Researcher: This site on a bacterial pseudaminic acid biosynthesis-associated methylase mixes greasy side chains with polar groups and exposed backbone. How does a nanobody cover the first without leaving the second unpaired?

The target is: MIEFGANRGMNLQALQLLMPSTKQNAIEINDTAVAELQKIIPLEHIFHQSILAWSSPQQWDLTLIKGVLIHINPDELANVYQKLVGSCKKYLLLVEYYNPSPMMVSYRGHSERLYKRDFAGEIMASYPQMKLINYGFMYKGDKNFPQDDLTYFLLEKNPSTQ

The starting nanobody is: QVQLVESGGGLVQAGDSLTLSCAASGRTRGTLSYGWFRQHPGKEREFVASIFVISDSTYYADSVKGRFTISRDDVKNMVYLQMNSLKPEDTAVYYCAALRRLMGLRSPEEADYWGQGTQVTVSS

The predicted pose of the binder on its target:
Amino acid sequence: MIEFGANRGMNLQALQLLMPSTKQNAIEINDTAVAELQKIIPLEHIFHQSILAWSSPQQWDLTLIKGVLIHINPDELANVYQKLVGSCKKYLLLVEYYNPSPMMVSYRGHSERLYKRDFAGEIMASYPQMKLINYGFMYKGDKNFPQDDLTYFLLEKNPSTQ
Amino acid sequence: QVQLVESGGGLVQAGDSLTLSCAASGRTRGTLSYGWFRQHPGKEREFVASIFVISDSTYYADSVKGRFTISRDDVKNMVYLQMNSLKPEDTAVYYCAALRRLMGLRSPEEADYWGQGTQVTVSS
């Protein structure tokens, strides 16, 4: 598998419980995060670079992106989508803030921007080989479910007959 | 929305092998785990084995580890339980189960769909 923007590898550690025999790879630009990642996966499985600059002819059985697309400038999303689909052999797992229409959220005097949109829907519109097979909410155990906006979408590339 | 039909149960002797099959049909795309559970007479269903669809990662109860193997055929929508070195303690009704949530299947409460069960009887 490969994770786009793996940070310190918290998602890779959680997936180790579900998929203990799966070889894990990561794309991460932050030096401190890469130092923490090396404690979890071999350095040769870490692409220490920007997702925007990253390119590979390799495909992985699972491609994961969580909490990254929301930070990408909309002008770059088409490029990132191409890399996600291109790296995906069978499954693409998106874990992002969902909104049916594009929305920009600004806070702290416009110093940070979040781009909520239908990332899964946009990928499927541009890549008809990608089919939605499951989705759900990511629960963290708050009384008000503060993650109602955080949703996983599981896409399958070129599914067999159904 | 997912139908599960077990087969391959029967009467065998201790030390024998048996293969259980589970045919999955209906909306099988989006099932993320399959598992086998068993119910001894007068007991609750207990976990036997499960397989996570994305990676084919497998899990076993300690009582069957090294004797039982779960596998699946994605093309045929089949789930199998190979049972080797069977013991009288393995006598139970065996159930196929499916889970559509992004999690491991380890307990009966987690399953979304159940088969009808198949009887396995191991005599000494």
């Amino acid at each position: 598998m490969i994770e786009f923007g793996a940070n310190r590898g918290m998602n890779l550690q959680a997936l180790q419980l579900l998929m203990p025999s799966t070889k894990q790879n990561a794309i991460e630009i932050n030096d401190t995060a890469v130092a923490e990642l090396q404690k979890i996966i071999p350095l040769e499985h870490i692409f220490h670079q920007s997702i925007l600059a990253w390119s590979s002819p390799q495909q992985w059985d699972l491609t994961l992106i969580k909490g990254v697309l929301i930070h990408i400038n909309p002008d770059e999303l088409a490029n990132v989508y191409q890399k996600l689909v291109g790296s995906c052999k069978k499954y693409l797992l998106l874990v992002e803030y969902y909104n049916p229409s594009p929305m920009m959220v600004s806070y702290r005097g416009h110093s940070e921007r979040l781009y909520k949109r239908d990332f899964a829907g946009e990928i499927m519109a541009s890549y008809p080989q990608m089919k939605l097979i499951n989705y759900g909410f990511m629960y963290k155990g708050d009384k008000n479910f503060p993650q109602d906006d955080l949703t996983y979408f599981l896409l399958e590339k070129n599914p067999s007959t159904q | 929305q997912v139908q599960l039909v077990e087969s391959g149960g029967g009467l065998v002797q201790a030390g024998d092998s048996l293969t259980l099959s589970c045919a999955a049909s209906g909306r099988t795309r989006g099932t993320l785990s399959y598992g086998w559970f068993r119910q001894h007479p007068g007991k609750e269903r207990e976990f036997v084995a499960s397989i996570f669809v994305i990676s084919d990662s497998t899990y076993y109860a300690d009582s069957v580890k090294g004797r039982f193997t779960i596998s699946r055929d994605d093309v045929k929508n089949m789930v199998y339980l190979q049972m080797n070195s069977l013991k009288p303690e393995d006598t139970a009704v065996y159930y196929c189960a499916a889970l559509r949530r992004l999690m491991g299947l380890r307990s009966p409460e987690e399953a979304d769909y159940w088969g009808q069960g198949t009887q396995v009887t191991v005599s000494s």

Modeller: The structures and binding effects here all come from computation, not measurement. Numbering is sequential along each chain, without an antibody scheme. Initially, CDR2 lies against target Leu18, Met19 and Tyr91, while CDR1 and CDR3 meet the strands carrying Asn134, Tyr152 and Leu154. Each mutant is built on the best so far, the working design, and compared with it.

Researcher: Would L102H, in CDR3, alter binding?

Modeller: Yes, predicted binding is far weaker. Binder Leu102 rests on target Leu93 and Tyr152, whereas the histidine mutant has no reliable placement. A polar ring probably suits that hydrophobic patch poorly.

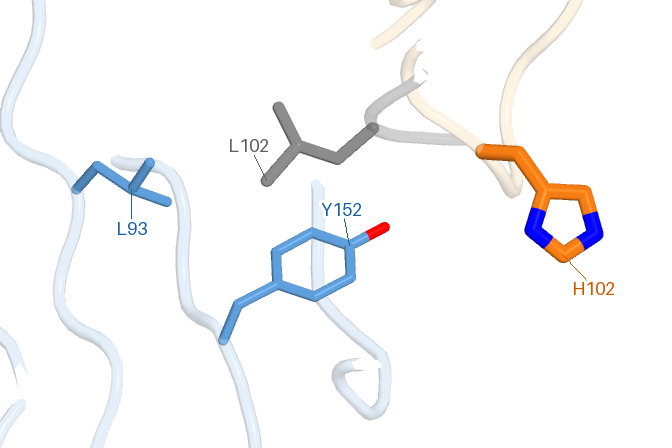
L102H near target Leu93 and Tyr152, with the old side chain gray, the new one orange and target residues blue. Here and below, any dashes link polar atoms that lie close in one sampled model; the text goes by what most predictions agree on, which may be fewer bonds.

Researcher: How would you classify G30P, in CDR1?

Modeller: Predicted binding is essentially unchanged, so glycine stays. Both residues make a backbone hydrogen bond to target Asn134, and the loop apparently tolerates proline's rigidity.

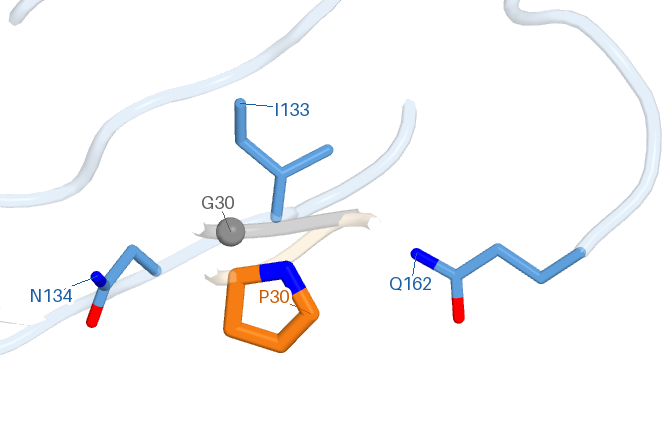
G30P beside target Ile133 and Asn134.

Researcher: What is expected of L32F/S57N?

Modeller: Binding is likely much impaired. Binder Leu32 in CDR1 touches target Leu154, while Ser57 in CDR2 only grazes target Leu18, Met19 and Pro20. The mutant settles into no dependable arrangement, so I cannot divide the blame between the larger ring and the new amide.

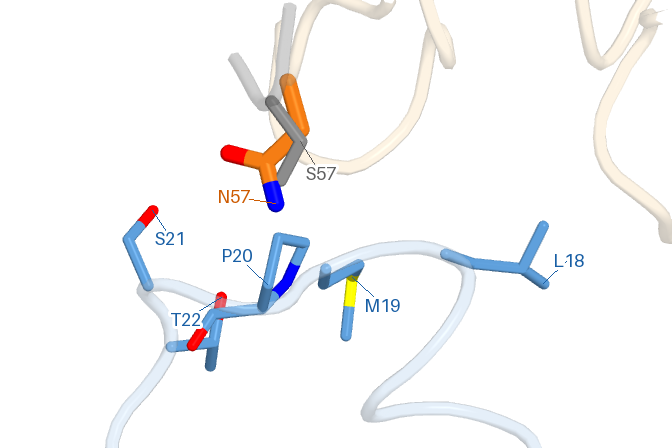
S57N beside target residues Leu18 to Thr22.

Researcher: Would T28I/L32F/Y59F bind any differently?

Modeller: No, it is predicted to bind about the same, and is not kept. Binder position 28 makes no lasting contact either way. Phe32 adds target Asn134 and Tyr152 to the Leu154 contact. In CDR2, Phe59 trades tyrosine's hydrogen bonding with the target's Leu17 and Leu18 backbone for packing against Leu18 and Pro20. Binder Arg29 also gains a hydrogen bond to the backbone of target Thr161. Gains and losses may cancel, but phenylalanine can evidently fit at 32.

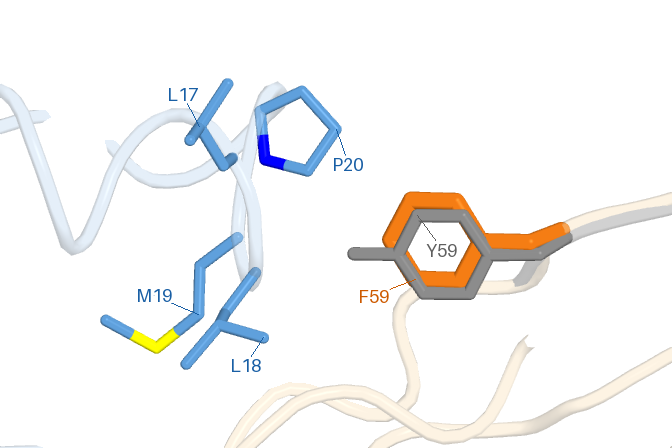
Y59F beside target residues Leu17 to Pro20.

Researcher: Where do you place F52I/I54F/S57Y, all in CDR2?

Modeller: Modelled binding drops sharply, with no trustworthy pose. Binder Phe52 ordinarily covers target Leu18 and Met19, and Ile54 fits against target Leu62, Tyr91 and Leu154. Reshaping both while enlarging the lightly engaged Ser57 may spoil the fit, though no single change is isolated.

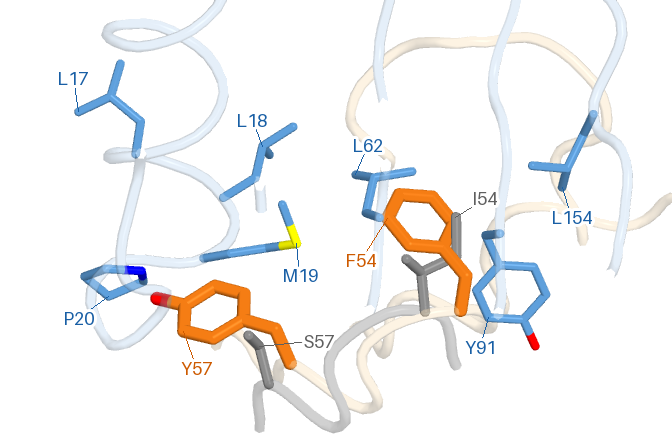
I54F and S57Y near target Leu18, Met19, Leu62, Tyr91 and Leu154.

Researcher: What is the forecast for S57P?

Modeller: Binding is likely impaired. Proline leans on target Met19, which serine only brushed, but binder Ser55 loses its own Met19 contact. The constrained backbone may shift the loop.

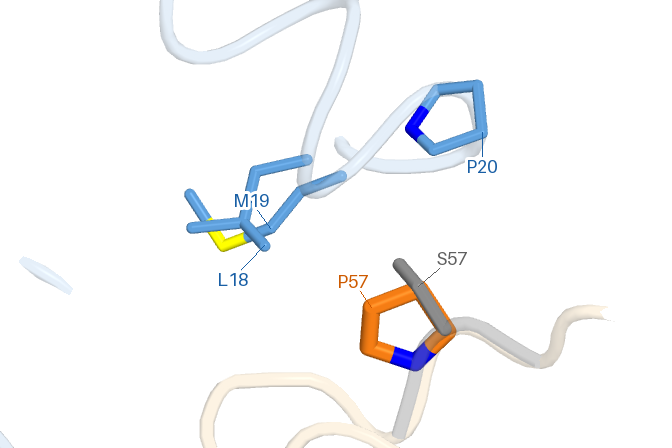
S57P beside target Leu18, Met19 and Pro20.

Researcher: Would L102E make a difference?

Modeller: Yes, binding is predicted to be much weaker, and no convincing complex forms. Putting a carboxylate where leucine meets target Leu93 and Tyr152 would probably strip water from a charge without compensation.

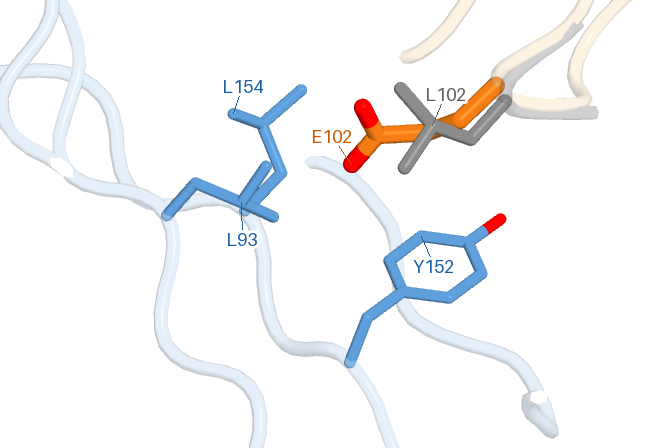
L102E laid onto the working design's pose, near target Leu93, Tyr152 and Leu154.

Researcher: How do you class R100I, in CDR3?

Modeller: Computed binding decreases. Isoleucine retains arginine's backbone hydrogen bond to target Asn134, so the contacts do not explain the loss.

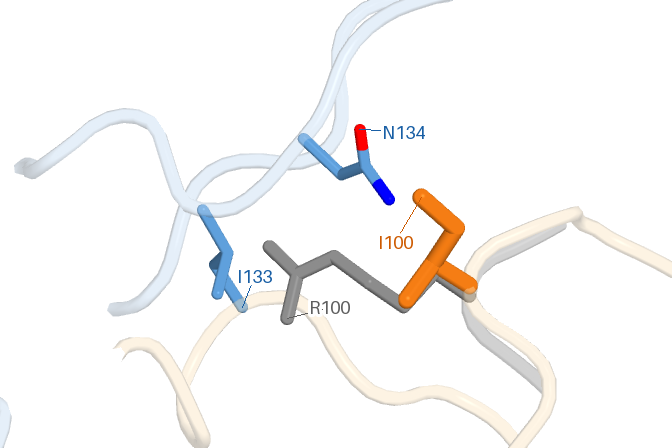
R100I near target Ile133 and Asn134.

Researcher: What should we expect from R29K/Y59W?

Modeller: Binding is likely improved, and this becomes the working design. In CDR1, Arg29 lay against target Ile133 and Pro159. Lysine keeps Ile133, leaves Pro159 and forms a salt bridge with target Glu156. Trp59 gives up tyrosine's hydrogen bonding to lay a broad ring on target Leu18 and Pro20. Either the charge pair or the ring could account for the gain.

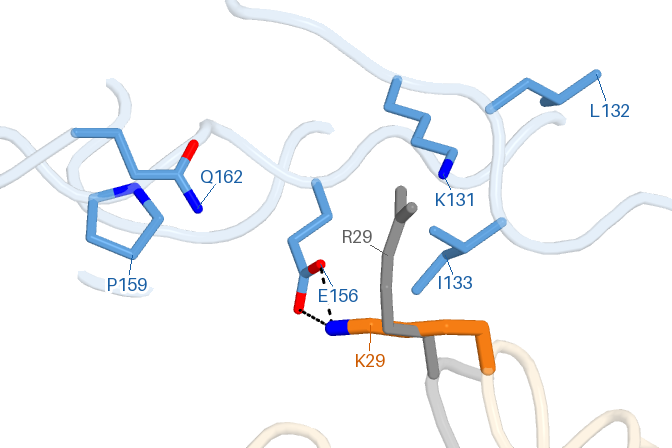
R29K near target Ile133, Glu156 and Pro159.

Researcher: Would S57D shift binding?

Modeller: Yes, it is predicted to bind more strongly, and is carried forward. Where serine hardly made contact, aspartate sits against target Met19, Pro20 and Ser21, hydrogen bonding with both the backbone and side chain of Ser21. A short carboxylate seems well matched to this loop's donors. Asparagine came only alongside another change, so the two cannot be compared cleanly.

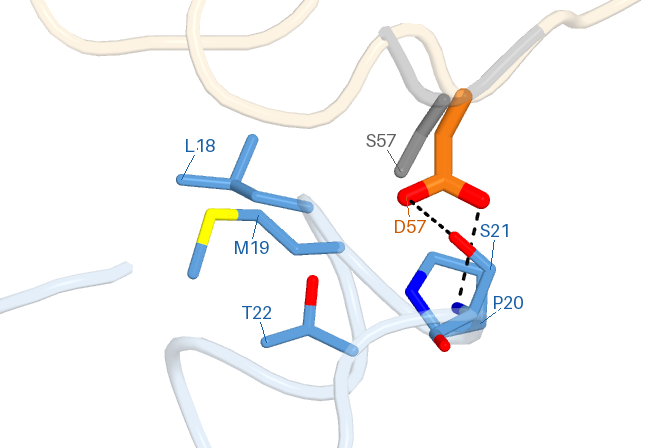
S57D beside target Met19, Pro20 and Ser21.

Researcher: Which way does S55I/R101Y go?

Modeller: Predicted binding falls steeply, and the mutant cannot be placed with confidence. Binder Ser55 nestles against target Met19, while Arg101 in CDR3 just skims target Tyr152. A branched side chain might crowd position 55, but the new aromatic ring could equally be responsible.

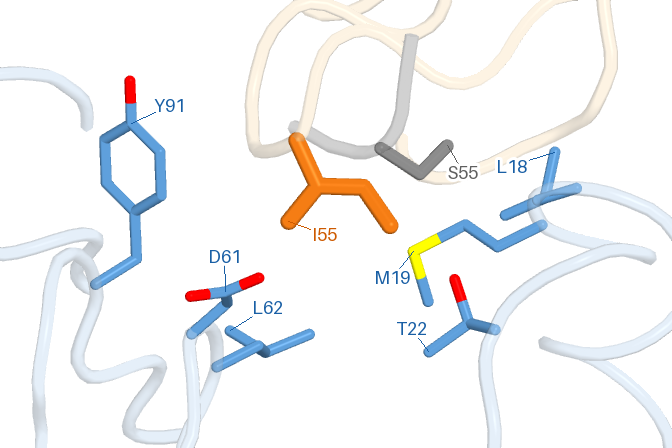
S55I near target Met19, Thr22 and Tyr91.

Researcher: What is the outlook for G30H/M103D?

Modeller: Binding is likely impaired. His30 keeps the bond to target Asn134 and adds one to the Ile133 backbone, while binder position 103 in CDR3 stays at the fringe of target Leu18. Binder Leu32 gains contact with Asn134, but Lys29 loses target Ile133, and framework Asp74 approaches the like-charged target Glu156. These last two shifts may outweigh the additions.

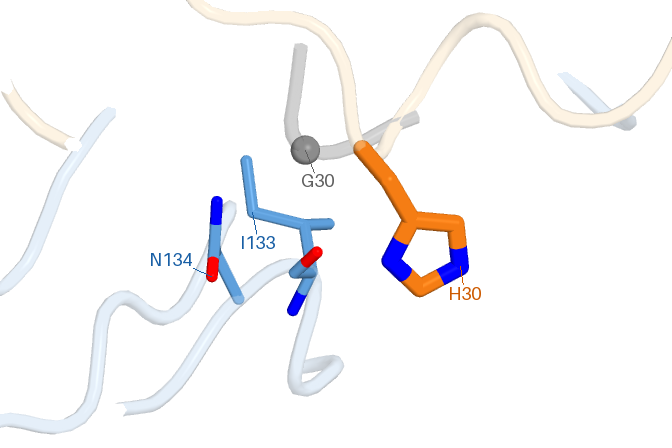
G30H beside target Ile133 and Asn134.

Researcher: Would G30P/R100E/G104T bind differently?

Modeller: Yes, more strongly in the predictions, so all three changes join the working design. Pro30 and Glu100 preserve the backbone hydrogen bonds to target Asn134, and Thr104 in CDR3, like glycine, scarcely reaches target Leu18. Binder Leu32 now also rests on Asn134. The contacts explain little of the gain. G30P alone was neutral earlier, which hints at the CDR3 changes or the combination.

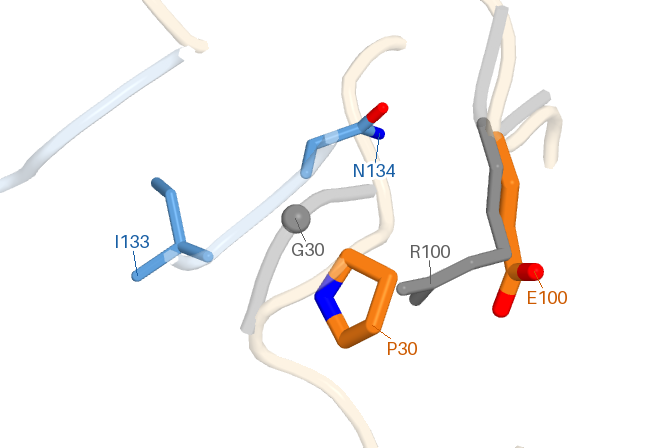
R100E and G30P near target Ile133 and Asn134.

Researcher: How would you rate S55D/T104A?

Modeller: Modelled binding decreases greatly. Asp55 keeps serine's contact with target Met19 and adds a hydrogen bond to target Thr22. Ala104 remains marginal to target Leu18, which binder Trp59 gains as a contact. However, binder Asp74 again nears target Glu156. That repulsion, or another acid close to binder Asp57, might contribute, but the contacts do not clearly account for so large a loss.

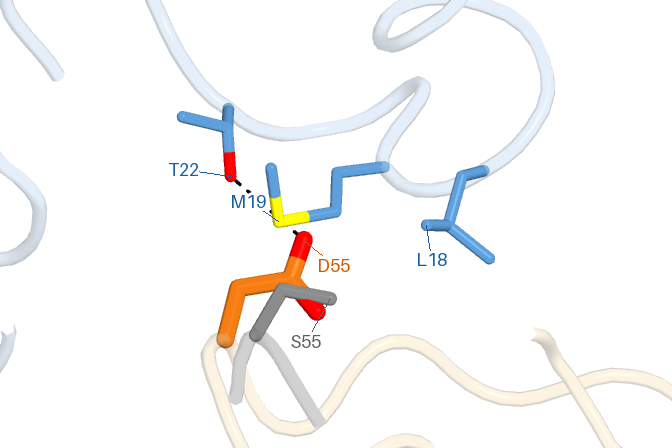
S55D beside target Leu18, Met19 and Thr22.

Researcher: What is anticipated for L32N/I54V?

Modeller: Binding is likely much impaired, with no credible pose. In the working design, Leu32 meets target Asn134 and Leu154, and Ile54 meets target Met19, Tyr91 and Leu154. Making one polar and shortening the other plausibly uncovers Leu154 from both sides, though their separate effects are unknown.

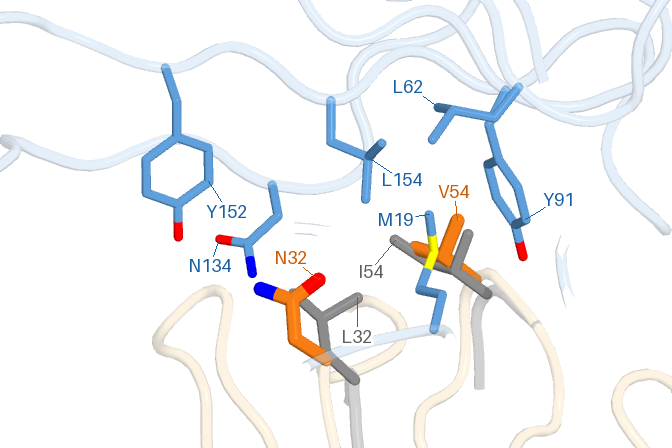
I54V and L32N near target Met19, Tyr91, Asn134 and Leu154.

Researcher: Would L102V change binding?

Modeller: Yes, it is predicted to be far weaker. Valine still touches target Tyr152, as leucine does, but binder Leu32 loses its contact with target Asn134. Together with histidine and glutamate, this suggests that position 102 needs leucine's reach and shape as well as its hydrophobicity.

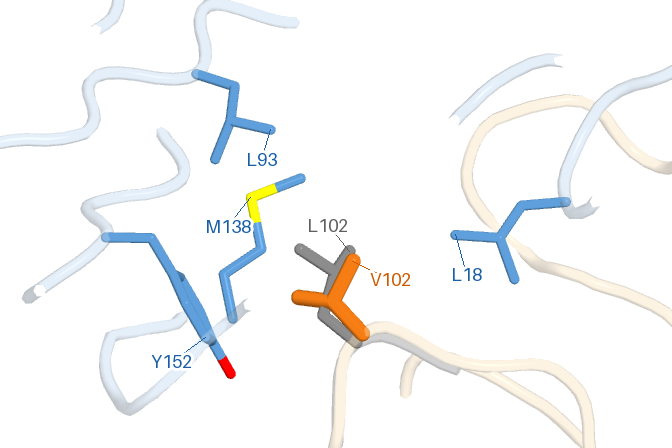
L102V near target Leu93, Met138 and Tyr152.

Researcher: Which design comes out best overall?

Modeller: The one carrying R29K/G30P/S57D/Y59W/R100E/G104T. It is predicted to bind far better than the starting nanobody, with a confidently modelled interface.

Its sequence is: QVQLVESGGGLVQAGDSLTLSCAASGRTKPTLSYGWFRQHPGKEREFVASIFVISDDTWYADSVKGRFTISRDDVKNMVYLQMNSLKPEDTAVYYCAALERLMTLRSPEEADYWGQGTQVTVSS

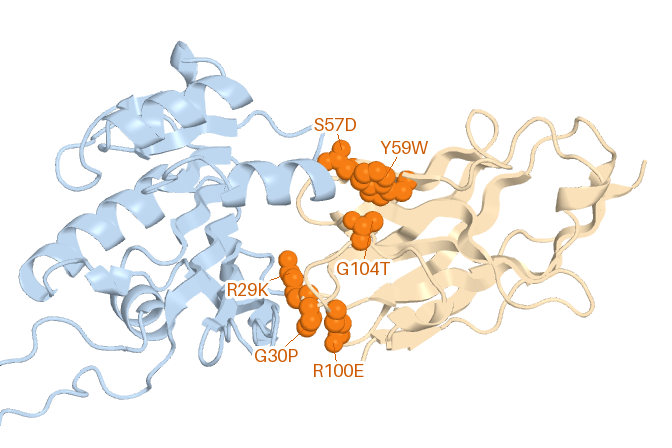
The whole final complex, with the target pale blue, the binder pale orange and side chains that differ from the start as orange spheres.

Researcher: So what does this target want from a binder?

Modeller: The predictions favor a closely fitted hydrophobic center. Binder Leu102 lies on target Tyr152, Leu32 and Ile54 share target Leu154, and Phe52 covers target Leu18 and Met19. The evidence is clearest for leucine at 102, since the others change only in combinations.

Around that center, they favor aspartate at binder position 57 to hydrogen bond with target Ser21. They also favor, as a pair, lysine at 29 facing target Glu156 and tryptophan at 59 over target Pro20. Binder positions 30 and 100 hold target Asn134 through backbone hydrogen bonds, with proline and glutamate preferred in combination with Thr104. Small, neutral serine is the safest choice at 55.

They disfavor polar or shorter side chains at binder position 102, proline at 57 and isoleucine at 100, and they suggest caution with changes that bring binder Asp74 toward target Glu156. An extra hydrogen bond does not by itself guarantee better predicted binding.